Editing an antibody Fv against a Pseudoxanthomonas phage tail assembly chaperone

The target was a phage tail assembly chaperone from Pseudoxanthomonas: MRISDLHPGDRFKADVTIPLIGASPTTRTLTFRYRDKPALKLFVEKMEQLDDLQMVQEVVLGWDLEDEFTPENIRTFLDHVPEAALCILRTYMRESGLKVPANI

The starting Fv, numbered sequentially along each chain, was: VH: EVQLVESGGGLVKPGGSLKLSCAASGFTISSRSMSWVRQSPEKRLEWVAEVHRGWAARYYPDTLTGRFTISRDNAKNTLYLEMTSLRSEDTAMYYCASREGQLEYWGQGTLVTVSA VL: DIVMTQSPSSLAVSVGEKVTMSCRSSQSVLYILLERDYLAWFQQKPGQSPKMLIYWASNRHSGVPDRFTGSGSGTDFTLTISSVQAEDLAVYYCKQSYDEPTFGGGTKLEIK

Predicted starting complex, target first:
Amino acid sequence: MRISDLHPGDRFKADVTIPLIGASPTTRTLTFRYRDKPALKLFVEKMEQLDDLQMVQEVVLGWDLEDEFTPENIRTFLDHVPEAALCILRTYMRESGLKVPANI
Amino acid sequence: EVQLVESGGGLVKPGGSLKLSCAASGFTISSRSMSWVRQSPEKRLEWVAEVHRGWAARYYPDTLTGRFTISRDNAKNTLYLEMTSLRSEDTAMYYCASREGQLEYWGQGTLVTVSA
Amino acid sequence: DIVMTQSPSSLAVSVGEKVTMSCRSSQSVLYILLERDYLAWFQQKPGQSPKMLIYWASNRHSGVPDRFTGSGSGTDFTLTISSVQAEDLAVYYCKQSYDEPTFGGGTKLEIK
């Protein structure tokens, strides 16, 4: 077993449970960008300057929705599912092995 | 320069409701995390609610979840705190605060008094 | 919840004296990834709202005079005023934001 076998390469998949207005939560499978520890530190430092769309573009590479993964469709998704950005960010940090700070 | 002006405080009976407002100027309210902090008559400070910058996420202490709702109106550049089922222990000065990174700015406060 | 304990609860000093006050957290507030303590100090002058003095344990907020120095890490933190002035009459609070924000009980500084 090599060190390269101990991480997922350049991306990984994880499930995100997202609350919906007037319905049961939905679980979607997203493809996330893998970051090693130095890269995670840089991301967490710059994250405070990102809006929700920019954050999603930094950490998500794809989704299991029928809609094409594009900035326009991400904008539409985030506008209709207001809790989604935080759910995505918290999942990304947790799957990356990080404490999720209360004031992210 | 950041300015935050709270309003909507007053006297209310136990079990009542009140909605506080915080008018922001000098920045766009969606660009910063916004919070409410209260100070009891004994001068204890307690964080009450937060809404994340540019996102819809809202946070509350476990003990206050369900009674207090933070919200904002980006068009009016105004933060709100809706309080229901008020109790005497909710009597406090309520401050609005903005946070950009780690930098915080607080308003002047609005007094809420809950008594029979 | 992380409990913040401040001491002393009050003290009185003369103008020009050095003041040291303590803040202790019930668990570490050091975010190891960033190597930052999520600890802030606030000043509340009589009749005014609290104002931030220090963030990340030791960084002065804009406009805060050099006589205010924050130090410490992990669970033990200190605010030092190197030469107290009359306008420093206030209650000083520490606050952690490593988890759900919590405040210390305050240290009241009086001028003799």

All structures and changes in binding described here were predicted, not measured.

1. The first variant combined heavy-chain A56P with light-chain Y31R. Ala56 had rested against target Pro82, while Tyr31 had hydrogen-bonded to the backbone of target Lys99 and lain against Lys99 and Pro101. The pair scored far below the starting design, which remained the template for further edits. No reliable binding pose emerged. Proline may have distorted CDR-H2, or arginine may have been repelled by target Lys99, but the effects could not be separated.

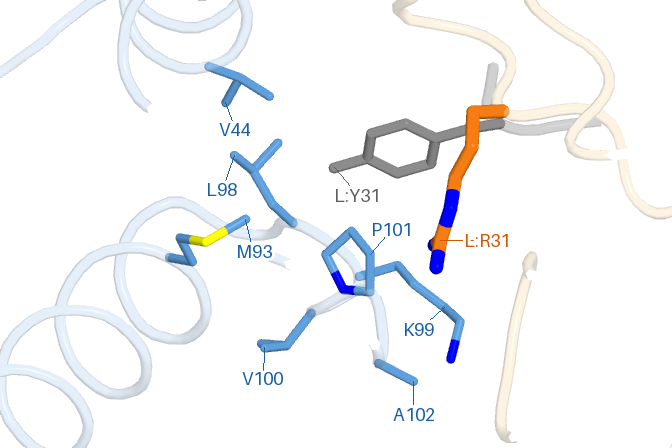
Light-chain Y31R is laid onto the earlier design's pose near target Lys99 and Pro101, with the old side chain gray, the new one orange and target residues blue. Throughout, dashed lines are the polar contacts of just the one model drawn; only those that persist from model to model count as bonds in the text.

2. Heavy-chain S33H replaced a CDR-H1 serine that had no consistent contact with the target. This variant was a better predicted binder and became the template. Histidine only grazed target Glu48 and Ile104, but the backbones of heavy-chain Gly54 and Ala56 gained hydrogen bonds to target Asp52. Heavy-chain Arg53, Ala57 and Arg99 gave up some contacts. The larger side chain may have helped mainly by resettling the neighboring loops.

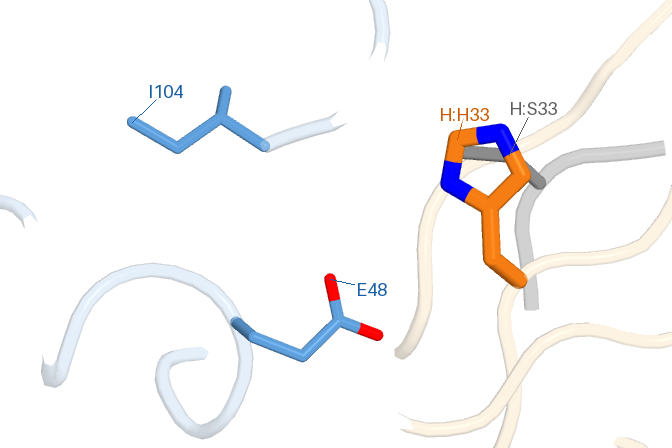
Heavy-chain S33H is shown with target Glu48 and Ile104.

3. Heavy-chain R53Y and R99K were made together. Arg53 had touched target Gln49 and hydrogen-bonded to its backbone, and Arg99 had hydrogen-bonded to target Asn103. The combination was expected to reduce affinity and was dropped. Tyrosine spread across target Gln49, Leu50 and Asp51 without the hydrogen bond, and lysine hardly reached Asn103. The added packing probably did not repay the lost polar bonds, though neither edit could be blamed individually.

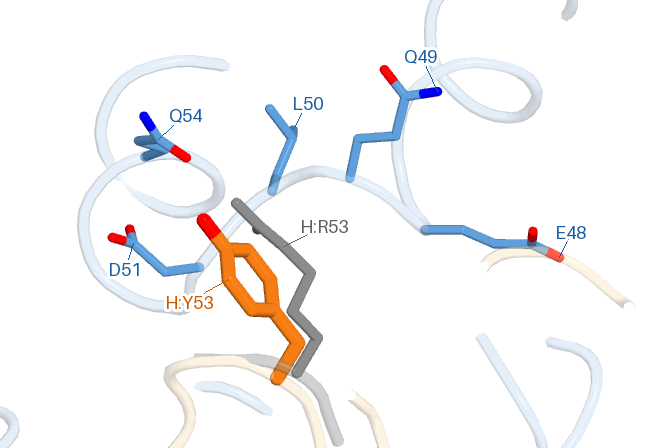
Heavy-chain R53Y is shown with target Gln49, Leu50 and Asp51.

4. Heavy-chain A56N changed the alanine that touched target Pro82 and bonded through its backbone to target Asp52. The variant scored about level with the template and was not adopted. Asparagine found no lasting partner, and heavy-chain Gly54 lost its bond to Asp52, while heavy-chain Arg53 gained bonds to the target backbone at Glu48 and Leu50. Gains and losses appeared to cancel.

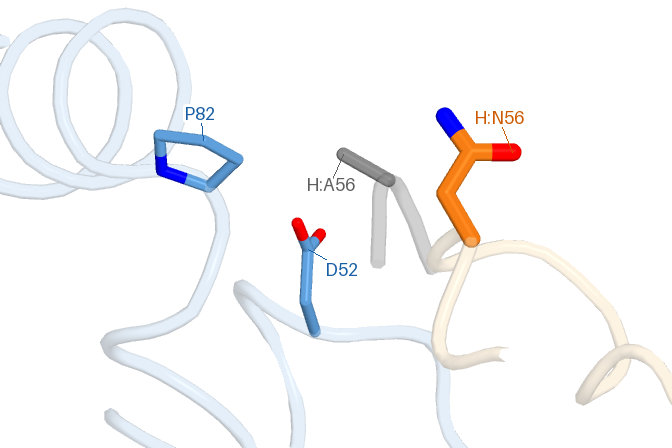
Heavy-chain A56N is shown with target Asp52 and Pro82.

5. Heavy-chain R99Y put an aromatic ring in place of the CDR-H3 arginine that hydrogen-bonded to target Asn103. The result was a far poorer predicted binder, so the template stood. The complex could not be modelled with confidence. A rigid, neutral ring plausibly could not replace a flexible, positive side chain near target Asn103 and the acidic Glu48.

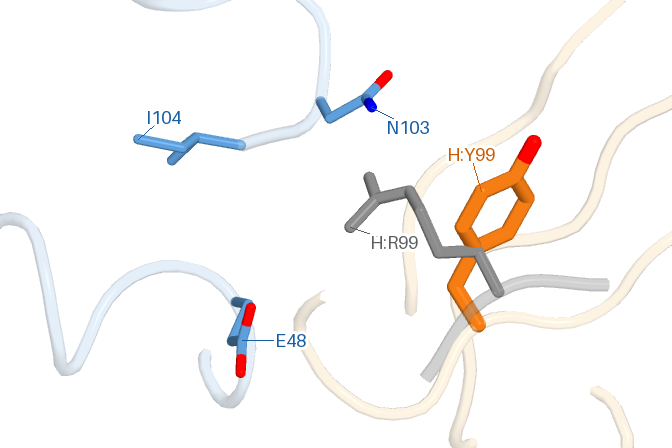
Heavy-chain R99Y is shown with target Glu48, Asn103 and Ile104.

6. Light-chain L33I altered a CDR-L1 leucine that lay against target Lys37, Lys41, Val44 and Leu98. It was expected to enhance affinity and was carried forward. Isoleucine kept all of those contacts except Val44. Among other shifts, light-chain Tyr31 moved its packing from target Pro101 to Lys99, and heavy-chain Tyr59 met target Asn103. Both isomers suit a surface of leucine and lysine hydrocarbon stems, so the gain may have come from a different shape reseating the Fv.

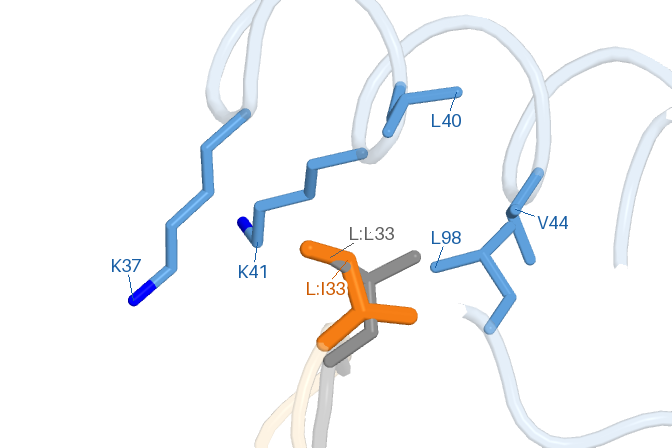
Light-chain L33I is shown with target Lys37, Leu40, Lys41, Val44 and Leu98.

7. Light-chain Y31T and Y98R replaced the tyrosines that leaned on target Lys99, with Tyr31 also bonding to its backbone. This variant scored far below the template and was discarded. It gave no dependable pose. Aromatic rings are good partners for a lysine, and removing both while adding a positive charge probably spoiled that site, although each edit's share was unknown.

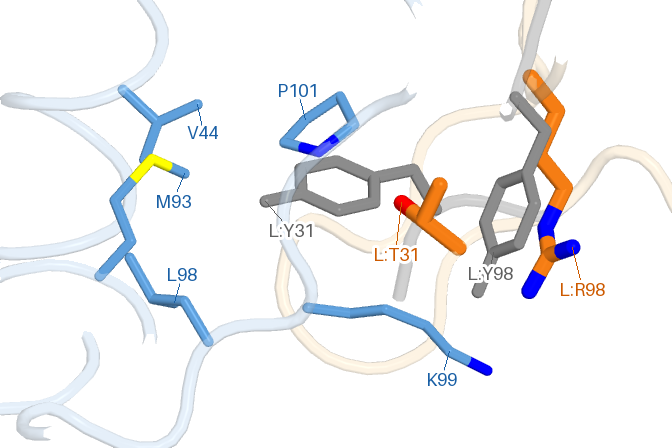
Light-chain Y31T and Y98R are shown with target Leu98, Lys99 and Pro101.

8. Heavy-chain W55L exchanged a CDR-H2 tryptophan that contacted target Asp51, Asp52, Met55, Ala85 and Leu89 and hydrogen-bonded to the Leu50 backbone. The edit was expected to reduce affinity greatly, and the template kept tryptophan. Leucine merely brushed target Asp52 and Pro82. Farther off, heavy-chain Glu50 lost its bond to target Asn103, and light-chain Asp99 lost its links to target Lys99 and Ala102. Hydrophobicity alone seemed insufficient, since leucine lacks both the breadth and the NH donor of an indole.

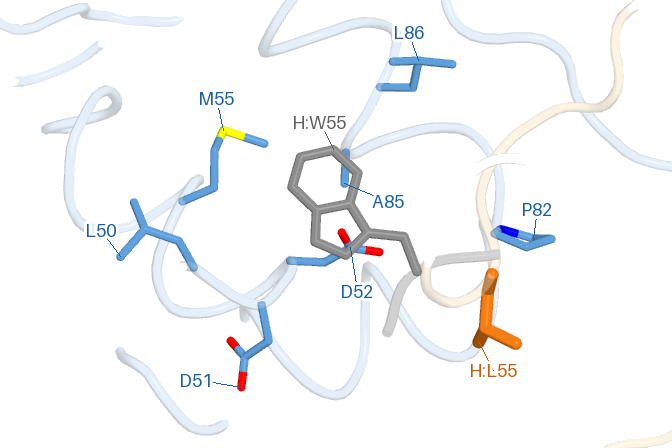
Heavy-chain W55L is shown with target Leu50, Asp51, Asp52, Met55, Pro82 and Ala85.

9. Heavy-chain A56V enlarged the alanine beside target Pro82. It gave a poorer predicted binder and was not kept. Valine still touched Pro82, so the contacts did not explain the result. One possibility was that this part of the loop accommodated a beta-branched residue less easily than alanine or asparagine.

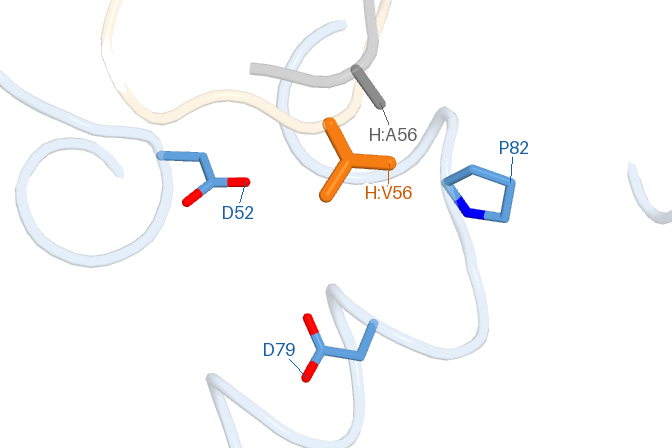
Heavy-chain A56V is shown with target Asp52, Asp79 and Pro82.

10. Heavy-chain A56N was tried again, now on the template carrying light-chain Ile33, where the alanine touched only target Pro82. Predicted affinity was essentially unchanged, and the template stayed as it was. Asparagine again made no persistent contact, suggesting that touching Pro82 was dispensable.

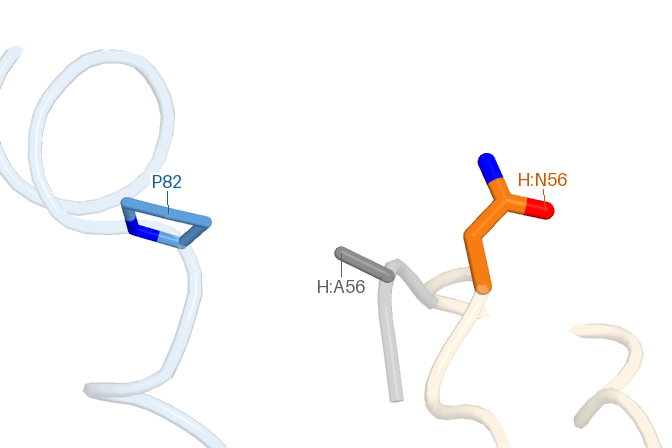
Heavy-chain A56N is shown with target Pro82.

11. Light-chain I33W was paired with light-chain P101Q. Ile33 had nestled against target Lys37, Lys41 and Leu98, whereas the CDR-L3 proline had only skimmed target Asn103. The variant scored far below the template and was set aside. No convincing pose was found. Tryptophan may have been too bulky beside the target helix, or losing proline may have loosened CDR-L3, or both.

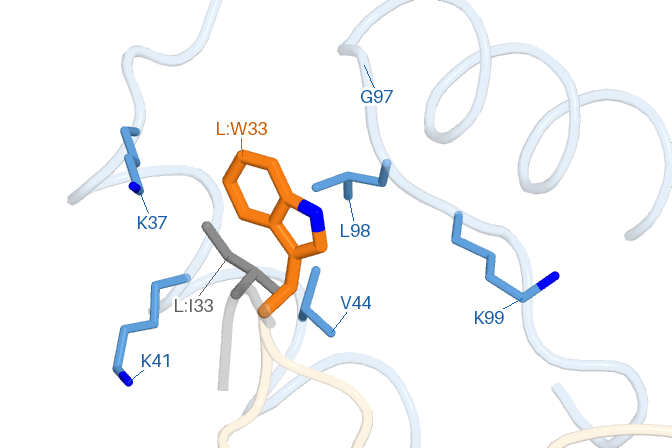
Light-chain I33W is shown with target Lys37, Lys41, Val44 and Leu98.

12. Light-chain I33R changed only that isoleucine, the partner of target Lys37, Lys41 and Leu98. A large reduction in affinity was expected, and the template was retained. The pose was too uncertain to read contacts from. Most likely, a long positive side chain fitted badly on a nonpolar patch flanked by lysines.

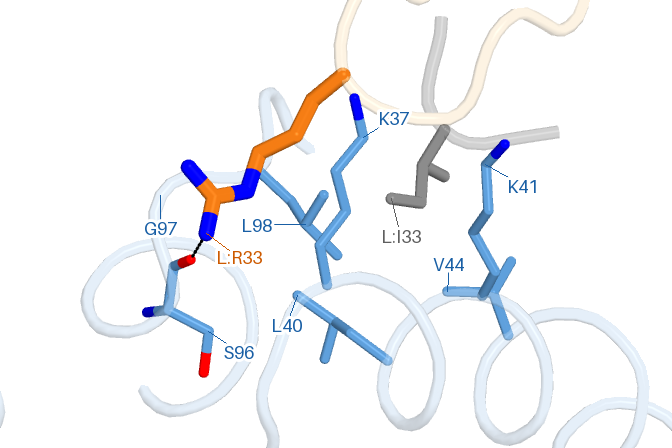
Light-chain I33R is shown with target Lys37, Leu40, Lys41 and Leu98.

13. Heavy-chain E50I replaced a CDR-H2 glutamate that hydrogen-bonded to target Asn103. This scored below the template and went no further. Isoleucine made no stable contact, and heavy-chain Tyr59 and light-chain Asp99 let go of target Asn103 and Ala102, respectively. New contacts from heavy-chain residues 55 to 57 apparently did not compensate. The carboxylate probably helped hold the target's C-terminal tail in place, which a hydrocarbon could not do.

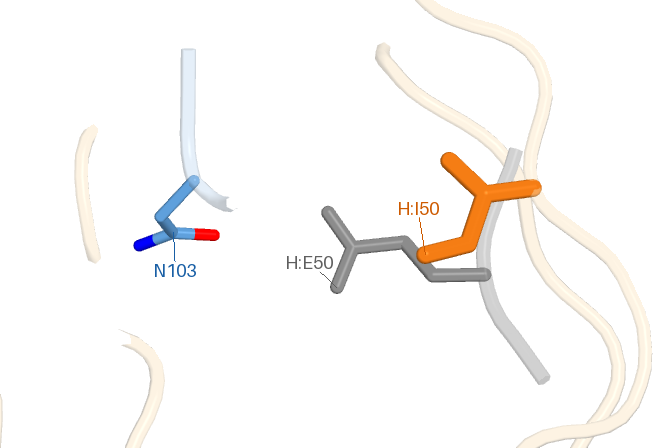
Heavy-chain E50I is shown with target Asn103.

14. Heavy-chain A56N was combined with light-chain E100L. Ala56 had touched target Pro82, and Glu100 in CDR-L3 had made only glancing contact with target Ala102 and Asn103. The variant was a better predicted binder, and both edits entered the template. Leucine settled against Ala102 and Asn103, while the new asparagine had no steady partner. Heavy-chain Trp55 and Tyr59 lost contact with target Ala85 and Leu86, respectively. Because A56N alone had been neutral on the same template, E100L probably supplied the gain by turning a poorly engaged charge into packing against the tail.

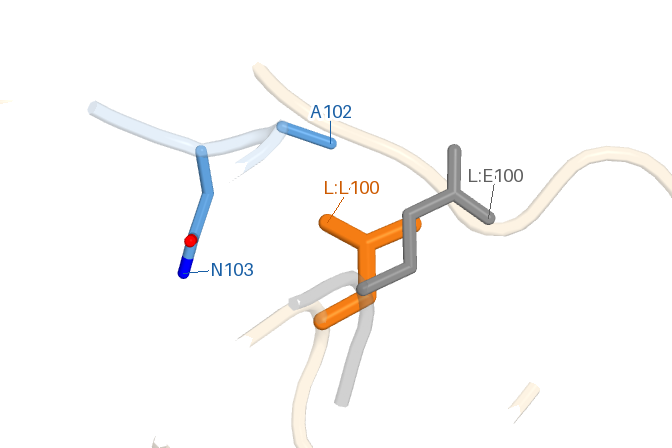
Light-chain E100L is shown with target Ala102 and Asn103.

15. Heavy-chain R99Y was made alongside light-chain I33A. In this template Arg99 formed a salt bridge with target Glu48, and Ile33 contacted target Lys37, Leu40, Lys41 and Leu98. The pair was a far poorer predicted binder and was rejected. It could not be placed reliably on the target. R99Y alone had been very damaging in variant 5 and may have sufficed here, so any cost of the smaller alanine remained unresolved.

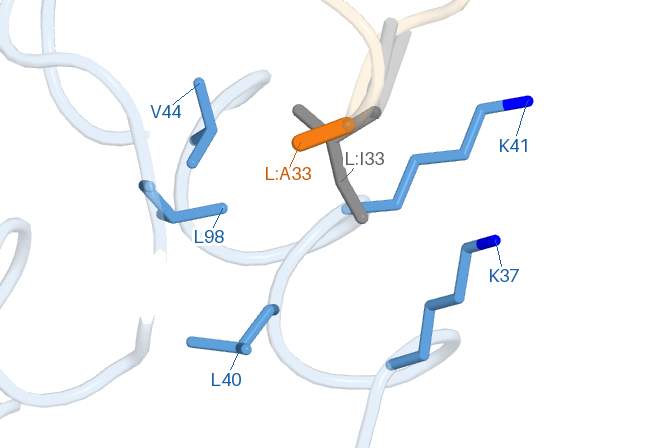
Light-chain I33A is shown with target Lys37, Leu40, Lys41, Val44 and Leu98.

The best design was variant 14, which carried heavy-chain S33H and A56N with light-chain L33I and E100L. It scored far above the starting design, and its interface was predicted with confidence.

Its sequence was: VH: EVQLVESGGGLVKPGGSLKLSCAASGFTISSRHMSWVRQSPEKRLEWVAEVHRGWNARYYPDTLTGRFTISRDNAKNTLYLEMTSLRSEDTAMYYCASREGQLEYWGQGTLVTVSA VL: DIVMTQSPSSLAVSVGEKVTMSCRSSQSVLYIILERDYLAWFQQKPGQSPKMLIYWASNRHSGVPDRFTGSGSGTDFTLTISSVQAEDLAVYYCKQSYDLPTFGGGTKLEIK

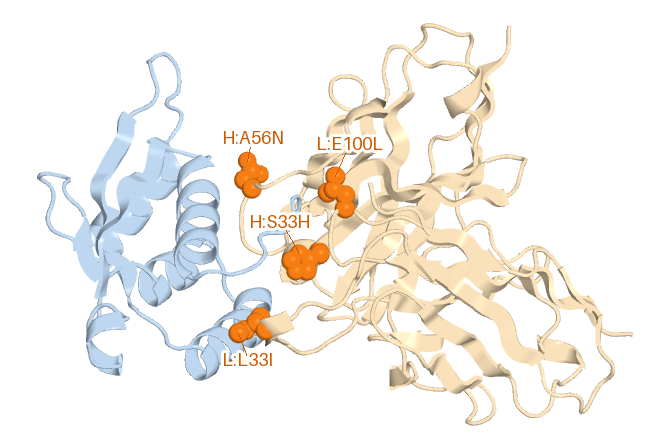
The whole final complex is shown with the target pale blue, the binder pale orange and the side chains that differ from the start as orange spheres.

On the heavy chain, the predictions favored a broad aromatic, Trp55, against target Asp51, Asp52 and Leu89. Around target Glu48 and Gln49 they favored hydrogen-bond donors and positive charge, supplied by heavy-chain His33, Arg53 and Arg99. Target Asn103 was best served by an acceptor, heavy-chain Glu50, with heavy-chain Tyr59 lying along the tail and bonding to the backbone of target Ile104.

On the light chain, they favored medium-sized aliphatic residues: Ile33 on the patch around target Lys37, Lys41 and Leu98, and probably Leu100 against target Ala102 and Asn103. Light-chain Leu34, never varied, covered target Val44 and Glu45. Target Lys99 was held by the rings of light-chain Tyr31 and Tyr98 and a salt bridge from light-chain Asp99.

The clearest things to avoid, according to the predictions, were leucine at heavy-chain 55, tyrosine at heavy-chain 99, isoleucine at heavy-chain 50 and arginine at light-chain 33. Heavy-chain 56 accepted alanine or asparagine but fared worse with valine. Replacing the light-chain tyrosines around target Lys99 also looked costly, although that evidence came only from paired edits.